# Editing a nanobody against a Desulfosarcina cofactor biosynthesis protein

The starting design was a 124-residue nanobody, modelled with all three of its binding loops (CDRs) against a patch of strands, loops and the end of a helix. Its target was a dinitrogenase iron-molybdenum cofactor biosynthesis domain-containing protein from Desulfosarcina, possibly a single domain of it. Nothing was measured at the bench: every structure and every change in binding here was computed.

Target sequence: MTKIAIPTFRKRVSPVFDTCKHMLVINCKNGSEVGRESIFLDNMTLNERCRIIENLGVTVIICGGISEAFGKILKCVKIELTNGIAGEVEDVLSAYLDGCLDTPKFYMPGFNPNGERK

Starting design: QVQLVESGGGLVQAGDSLTLSCAASGRTDDIRAMGWFRQHPGKEREFVASIRVALEKPYYADSVKGRFTISRDDVKNMVYLQMNSLKPEDTAVYYCAARNSPRRLKSVSDVDYWGQGTQVTVSS

Folding the sequences together gives this model.
């Protein structure tokens, strides 16, 4: 169905995707979570991270900070990317599944969503 | 810009079924949700159903839940509304709607692009 990846630091969305050690992958069927697994990314290059994402069949990424370099690498994979997100992973995931993630309480400090519009 | 074109409206009898279609064209790669609203004579547009593109999660107004089904063809950029067990109170102009942010369609204010509308008339 749909696989959602969220880079994590403890219980929160990781502020940096490029070097995060943990990524949560959530399996969704009919818009509801049906399973999850934790992926350990430590010491992986950006290309290795992209390969794991592709091999897992991830189609949605919700993350905090991401570099331009990693963004370019991820361009080769068909993914809905939502970056600039901060908060508790469970709150962020719940908001995404309910269609309510696009609110300022989940924005990283200094994030400007207008760069995604116009 | 995105253009939405509805089809499939018409006159039917109470209890009949009808399928509405909406074709999206233009800059469709930014569309995150699509759906349907309807407008009864003399009333404001009201939400009917929507579907999120990536999550493929449908949402329905209470008045149509169990009778209407929304679906999407990703390849053709089409969204469909299968309307079963139609009632005279379903008579309205049905509008296709689209949103280009990662938020579900819930109300008129959420809509970024509208279609021209297609009339559905259900006679008793």
């Amino acid at each position: 169905m749909t696989k959602i990846a969220i880079p994590t630091f403890r219980k929160r969305v990781s502020p940096v995707f490029d070097t995060c050690k943990h990524m949560l992958v959530i399996n969704c069927k009919n818009g509801s979570e049906v399973g999850r697994e934790s992926i350990f990314l430590d010491n992986m290059t950006l290309n290795e991270r992209c390969r794991i994402i592709e091999n897992l069949g991830v189609t949605v990424i919700i993350c905090g900070g991401i570099s331009e370099a990693f963004g370019k690498i991820l361009k080769c994979v068909k993914i809905e990317l939502t970056n600039g997100i901060a908060g508790e992973v469970e709150d962020v995931l719940s908001a995404y599944l309910d269609g309510c993630l696009d609110t300022p309480k989940f924005y990283m400090p200094g994030f400007n969503p207008n760069g995604e519009r116009k | 810009q995105v253009q939405l074109v509805e089809s499939g409206g018409g006159l039917v009898q109470a209890g009949d079924s009808l399928t509405l279609s909406c074709a999206a064209s233009g800059r469709t790669d930014d569309i995150r949700a699509m759906g349907w609203f309807r407008q009864h004579p003399g009333k404001e547009r009201e939400f009917v159903a929507s579907i999120r593109v990536a999550l493929e999660k449908p949402y329905y107004a209470d008045s149509v839940k169990g009778r209407f089904t929304i679906s999407r063809d990703d390849v053709k950029n089409m969204v469909y509304l299968q309307m079963n067990s139609l009632k005279p109170e379903d008579t309205a102009v049905y509008y296709c709607a689209a949103r280009n942010s990662p938020r579900r369609l819930k109300s008129v204010s959420d809509v970024d692009y509208w279609g021209q509308g297609t009339q559905v008339t259900v006679s008793s």

Residues are numbered sequentially along each chain, without an antibody numbering scheme.

In CDR1, R32 lay against target strand residue E80. In CDR2, A54 also touched E80 and hydrogen-bonded through its backbone to target T2. L55 rested on target helix residues Y96 and L97, while R52 and K57 hydrogen-bonded to their respective backbones. In CDR3, R103 met target loop residue D102, and R104 met target G99.

Each mutant was built on the best design so far, called the working design, and compared with it.

## P102T

The first edit put threonine in place of CDR3 residue P102, which only grazed target E80 and T82. Predicted binding improved, and the mutant became the working design. The threonine settled against target T82. Closer contact may explain the gain, as may releasing the loop from proline's restricted backbone geometry.

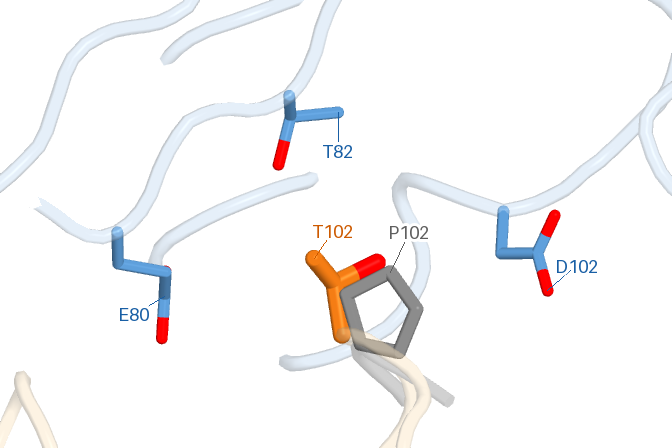
P102T is shown with the old side chain in gray, the new one in orange, and target E80, T82 and D102 in blue. These views use one predicted model apiece and draw its polar contacts as dashes; the text follows the consensus of the predictions, so the two can differ.

## L55R

In the working design, CDR2 residue L55 nestled among target C28, G31, Y96 and L97. Changing it to arginine greatly reduced predicted binding, so leucine stayed. The mutant could not be placed reliably on the target. This largely nonpolar patch probably offered little to compensate for taking a charged group out of water.

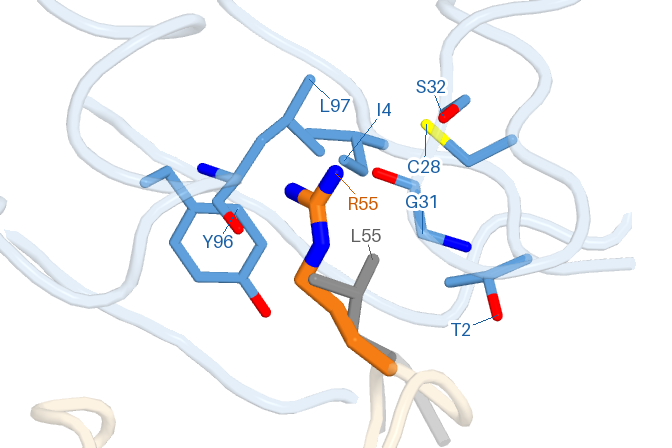
L55R is overlaid on the earlier design's pose, near target C28, G31, Y96 and L97.

## A54P

Proline replaced A54, the CDR2 residue that touched target E80 and bonded through its backbone to target T2. The result was a large reduction in predicted binding, and the edit was dropped. No dependable arrangement of the complex emerged. Proline lacks a backbone amide hydrogen and constrains the chain, so it may have disrupted the bond to T2 or the loop's shape.

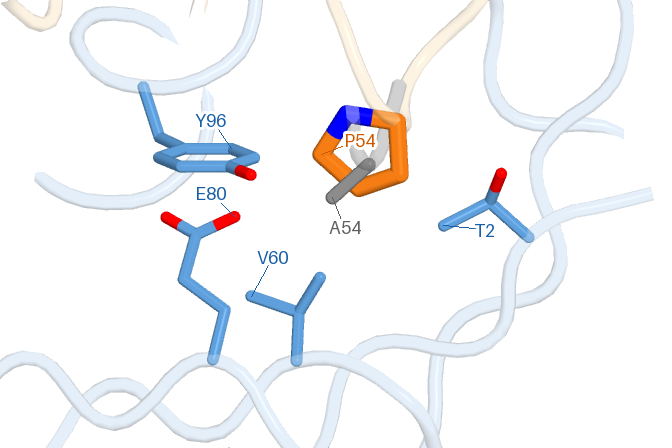
A54P is shown beside target T2, V60, E80 and Y96.

## R32L and R104A

This mutant put leucine at CDR1 position 32 and alanine at CDR3 position 104. R32 had formed a salt bridge with target E80 and a hydrogen bond to the backbone of target L81, whereas R104 had only brushed target D98 and G99.

Predicted binding was reduced, and the pair was set aside. The mutant's placement was uncertain. Leucine cannot make arginine's polar contacts, which made position 32 a plausible cause, but this comparison could not separate the edits.

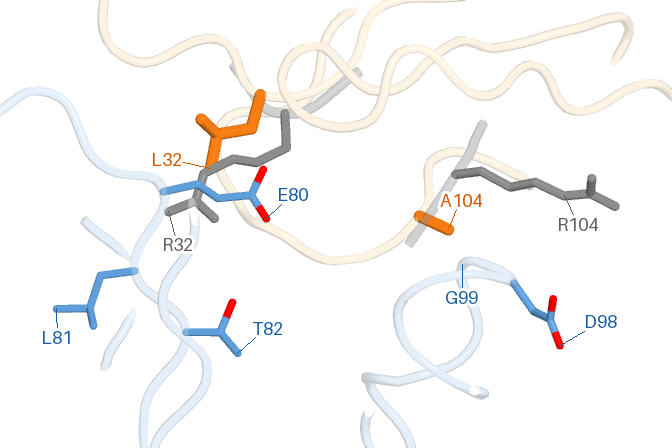
R32L and R104A appear with target E80, L81, T82, D98 and G99.

## R32K and L55I

Lysine replaced binder R32, the partner of target E80 and L81, while isoleucine replaced binder L55 amid target C28, G31, Y96 and L97. Together they sharply reduced predicted binding, and neither was kept.

The model gave no trustworthy binding geometry. Both edits preserved chemical class while altering shape: lysine lacks arginine's broad hydrogen-bonding tip, and isoleucine branches closer to the backbone than leucine. Either difference could have mattered.

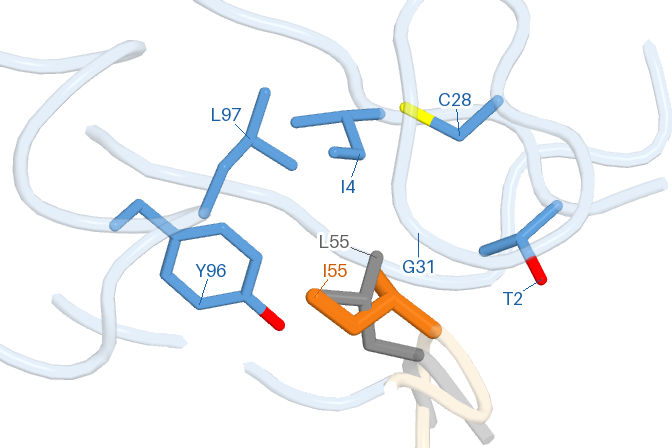
The L55I edit is shown among target C28, G31, Y96 and L97.

## K57G

K57 in CDR2, which leaned on target G31 and hydrogen-bonded to the backbone of target L97, was changed to glycine. Predicted binding was much reduced, and the working design retained lysine. The complex no longer had a well-defined arrangement. Removing the side chain probably cost those contacts, and glycine may also have loosened the loop.

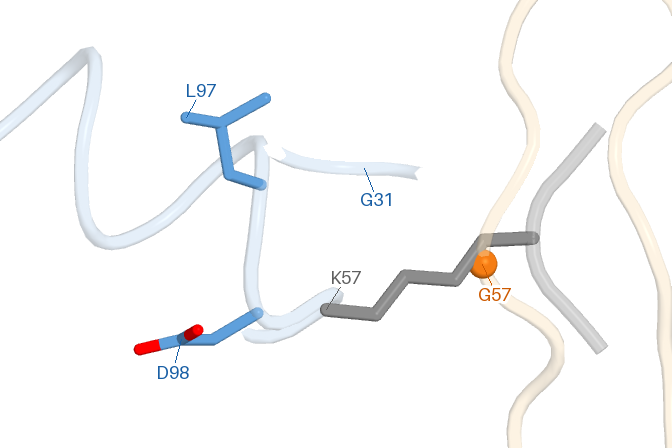
K57G is shown near target G31, L97 and D98.

## L55M

Methionine took the place of binder L55 against target C28, G31, Y96 and L97. This edit strongly reduced predicted binding and was discarded. With no reliable placement, new contacts could not be read. Methionine is nonpolar but unbranched and more flexible, so the result suggested that the patch favored leucine's shape as well as its hydrophobicity.

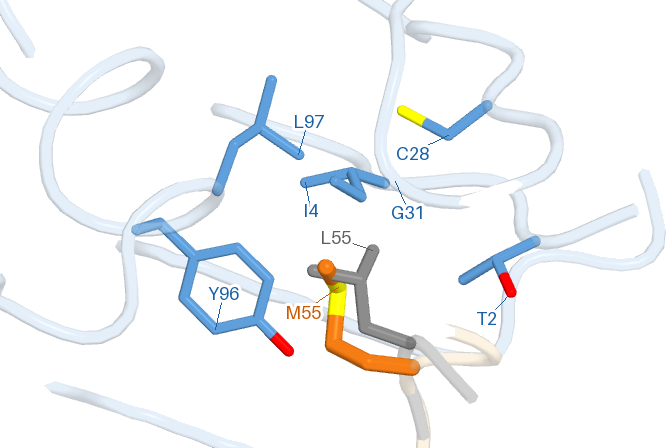
L55M appears with target T2, I4, C28, G31, Y96 and L97.

## R99K

CDR3 residue R99, which had no consistent contact with the target, became lysine. Predicted binding was essentially unchanged, and the working design stayed as it was. Lysine found no lasting partner either. Exchanging one positive side chain for another presumably mattered little where neither engaged the target.

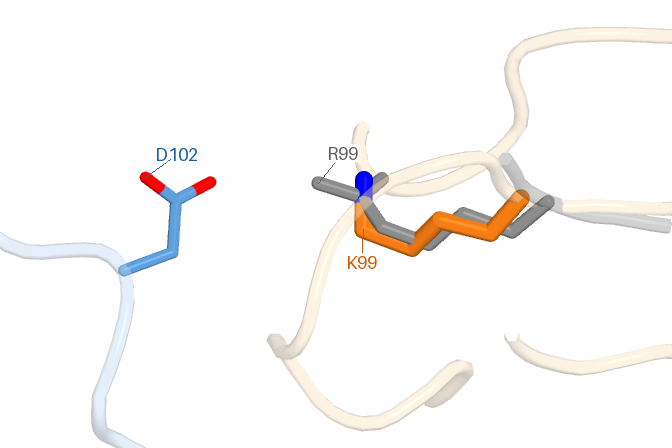
R99K is shown with target D102.

## A54P and R104E

Here proline at binder position 54 was combined with glutamate at position 104. A54 had contacted target T2 and E80, and R104 had skimmed target D98 and G99. Predicted binding was heavily reduced, so both edits were left behind.

The nanobody's position on the target was unresolved. A54P had caused a large loss alone and could account for this one, leaving the effect of the charge reversal unknown.

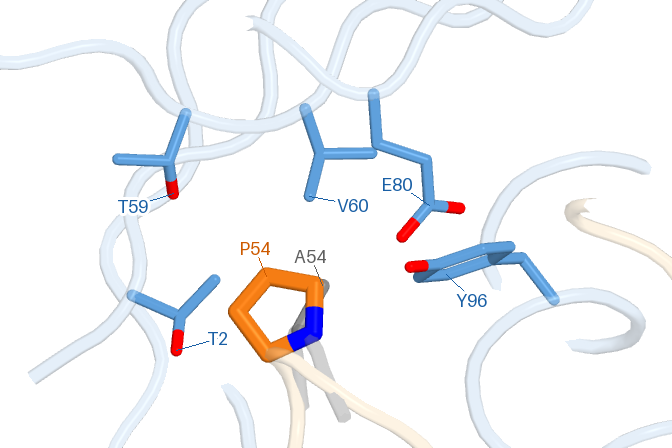
The A54P edit is shown with target T2, T59, V60, E80 and Y96.

## R52V and L55G

Within CDR2, R52 became valine and L55 became glycine. The arginine had hydrogen-bonded to the backbones of target Y96 and L97, and the leucine had lain against those residues and target C28 and G31. A large reduction in predicted binding followed, and the mutant was rejected.

No convincing complex was obtained. Valine has no side-chain hydrogen-bond donor and glycine nothing to fill the leucine's space, so either edit could have undone the hold on the helix end.

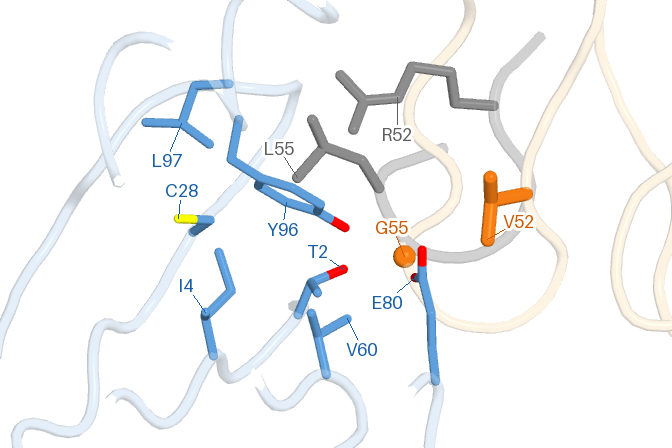
R52V and L55G appear with target T2, C28, E80, Y96 and L97.

## A33S and D112N

Serine replaced A33 in CDR1, and asparagine replaced D112 in CDR3. Neither original residue was in sustained contact with the target. The pair improved predicted binding, and both edits joined P102T in the working design.

The new side chains did not engage the target steadily either, but contacts appeared elsewhere. Binder R99 formed a salt bridge with target D102, binder T102 met target Y96, and binder R104 settled onto target G99. This suggested an indirect adjustment of CDR3, although neither edit could be credited alone.

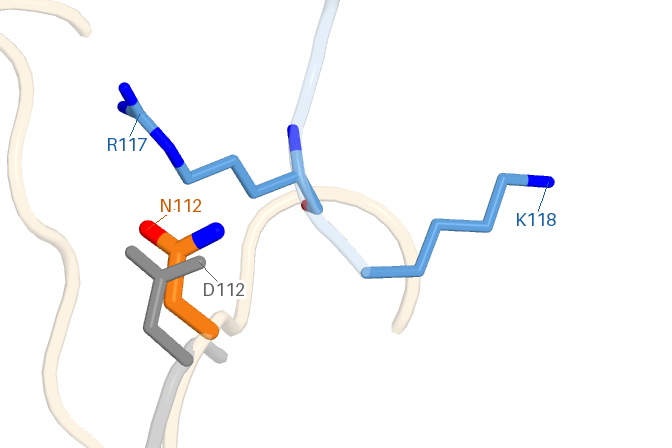
The D112N edit is shown with target R117 and K118.

## R32L

Leucine was next introduced alone at binder position 32. By then R32 lay against target E80, formed a salt bridge with it, and hydrogen-bonded to target T82 and the backbone of target L81. Predicted binding was greatly reduced, and arginine was retained.

Leucine still touched E80 but made none of the polar contacts. The arginine's value therefore seemed to lie in its charge and its hydrogen bonds along this strand.

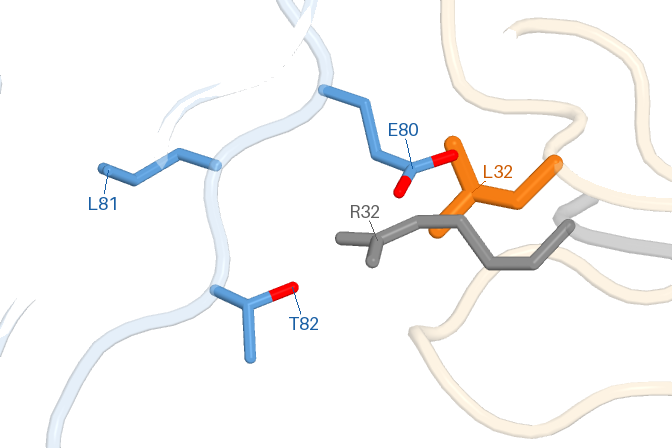
R32L is shown beside target E80, L81 and T82.

## P58T

Threonine was substituted for P58, a CDR2 residue without a regular partner on the target. With this edit predicted binding improved, and it was carried forward. T58 likewise made no persistent contact, so the contacts did not explain the gain. One possibility is that removing proline eased the backbone next to binder K57.

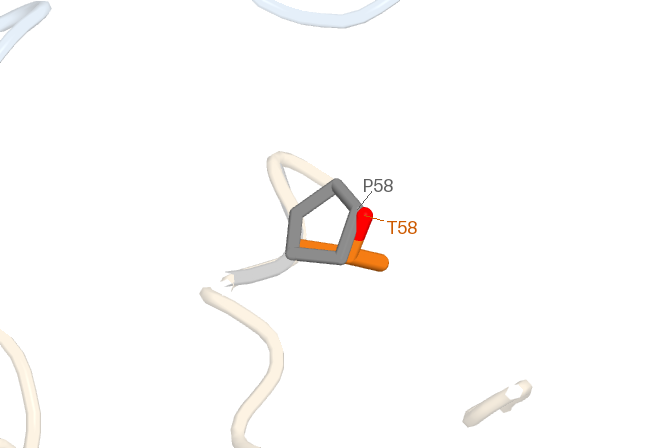
P58T is shown with no target residue close enough to be drawn.

## A54V and R103K

This mutant had valine for binder A54, which contacted target T2 and E80, and lysine for binder R103, which hydrogen-bonded to the backbone of target D102. The combination reduced predicted binding and was not adopted.

V54 preserved alanine's contacts and also reached target V60. However, K103 made only glancing contact with target G99 and D102, and binder R32 lost its bond to the backbone of target L81. The bulkier valine may have shifted the fit, or lysine may have been a poor substitute for arginine. An added contact at one position did not guarantee a better interface overall.

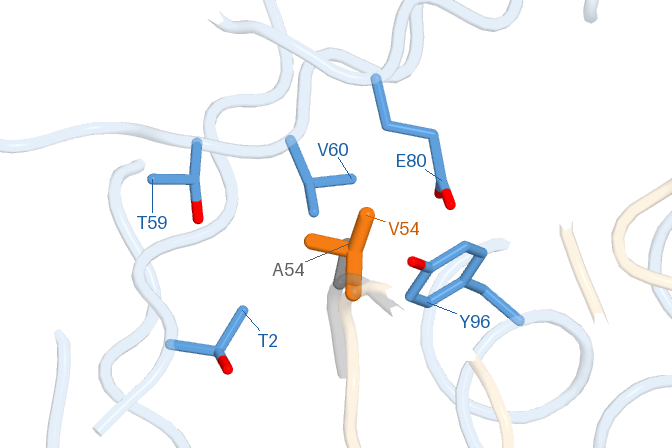
The A54V edit appears with target T2, T59, V60, E80 and Y96.

## R99L and R104A

In CDR3, leucine replaced R99, which had a salt bridge with target D102, and alanine replaced R104, which rested on target G99. Predicted binding was improved, and the working design took on both edits.

L99 had no stable target contact, while A104 formed a backbone-to-backbone hydrogen bond with target G99. Elsewhere, binder R52 gained a bond to the backbone of target L97, and binder R103 lost its bond to the backbone of target D102.

Shorter side chains may have let CDR3 sit closer, outweighing the lost contacts, though the edits' separate effects were unknown. The result also supported the idea that R32L had caused the earlier loss when paired with R104A.

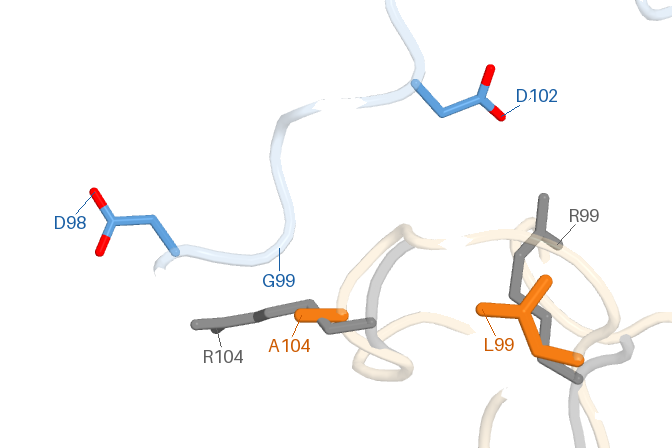
R99L and R104A are shown with target D98, G99 and D102.

## R52I

Binder R52, hydrogen-bonded to the backbones of target Y96 and L97, was changed to isoleucine. The reduction in predicted binding was large, and arginine stayed.

I52 only brushed target G99. Its CDR2 neighbors suffered too: A54 lost contact with target E80, and L55 with target C28 and G31. Backbone carbonyls at a helix end are good acceptors for arginine, and these bonds probably helped hold the whole loop in place.

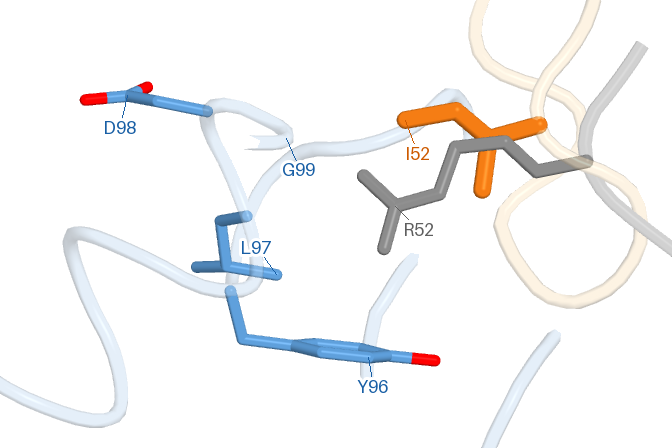
R52I is shown near target Y96, L97, D98 and G99.

## T102V and R103W

Valine replaced binder T102, which lay against target Y96, and tryptophan replaced binder R103, by then in a salt bridge with target D102. Predicted binding was sharply reduced, and neither edit was retained.

V102 contacted target T82 and L101 instead, and W103 lay against target D102 and R117. These contacts apparently could not make up for losing the salt bridge, the threonine's fit against Y96, or both.

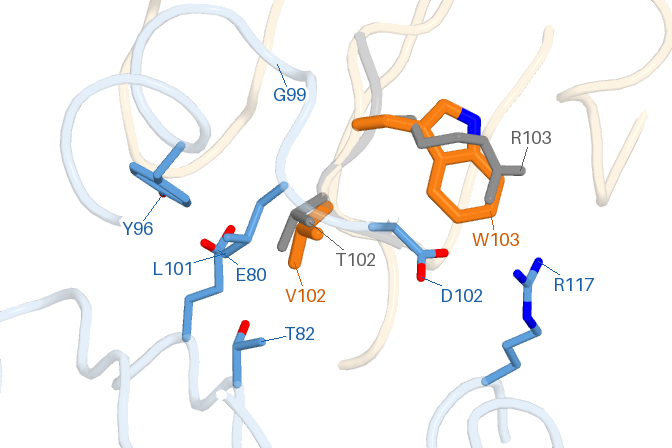
T102V and R103W appear with target T82, Y96, L101, D102 and R117.

## L55S and R103K

Serine replaced binder L55, then surrounded by target T2, C28, G31, Y96 and L97, and lysine replaced binder R103, the salt-bridge partner of target D102. The mutant showed greatly reduced predicted binding, leaving the working design in place.

Its orientation on the target could not be established. Small, polar serine probably left the leucine's patch unfilled, although lysine may have contributed to the loss.

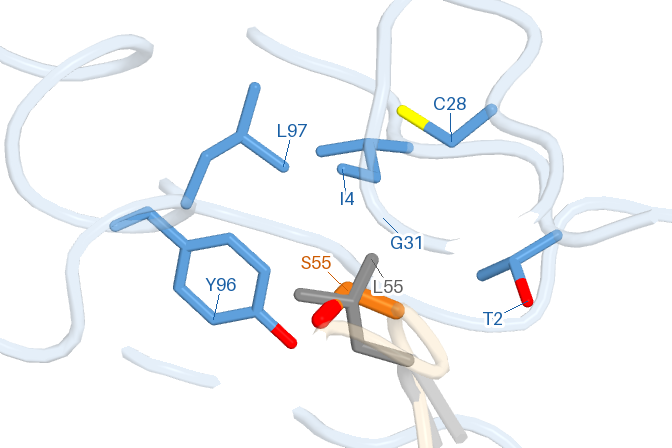
The L55S edit is shown among target T2, C28, G31, Y96 and L97.

## The final design

The best design overall carried A33S, P58T, R99L, P102T, R104A and D112N. Its predicted binding was greatly improved over the start, and its interface was modelled with confidence.

Final design: QVQLVESGGGLVQAGDSLTLSCAASGRTDDIRSMGWFRQHPGKEREFVASIRVALEKTYYADSVKGRFTISRDDVKNMVYLQMNSLKPEDTAVYYCAALNSTRALKSVSDVNYWGQGTQVTVSS

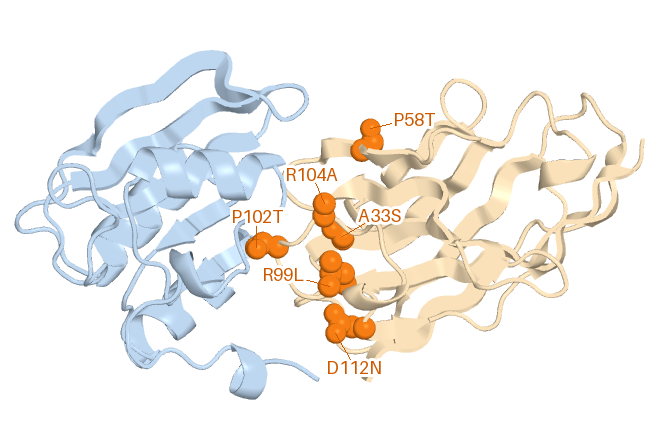
The final complex is shown with the target in pale blue, the binder in pale orange, and side chains that differ from the start as orange spheres.

## What this target wants from a binder

The predictions favored keeping the original CDR2 contacts. Binder position 55 was best served by leucine, fitted among target T2, C28, G31, Y96 and L97, where even methionine was a poor replacement. Around it, the long, positive hydrogen-bond donors R52 and K57 reached the backbone at the target's helix end. A small alanine suited position 54, whose backbone bonded to target T2. In CDR1, arginine was favored at position 32, lying against target E80 and bonding to target L81 and T82.

In CDR3, the favored arrangement had threonine at position 102 against target Y96 and alanine at 104, with its backbone bonded to target G99. Binder R103 formed a salt bridge with target D102, though it was only ever edited alongside another residue. The final model also showed a hydrogen bond from binder S101 to target D102 and a salt bridge from framework D74 to target K78, neither probed by an edit.

The predictions argued against reshaping binder L55, placing proline at 54, stripping the side chain from 57, or trading the arginines at 32 and 52 for nonpolar residues. They favored leaving that core intact while adjusting CDR3 and the loop residues just outside the contact surface.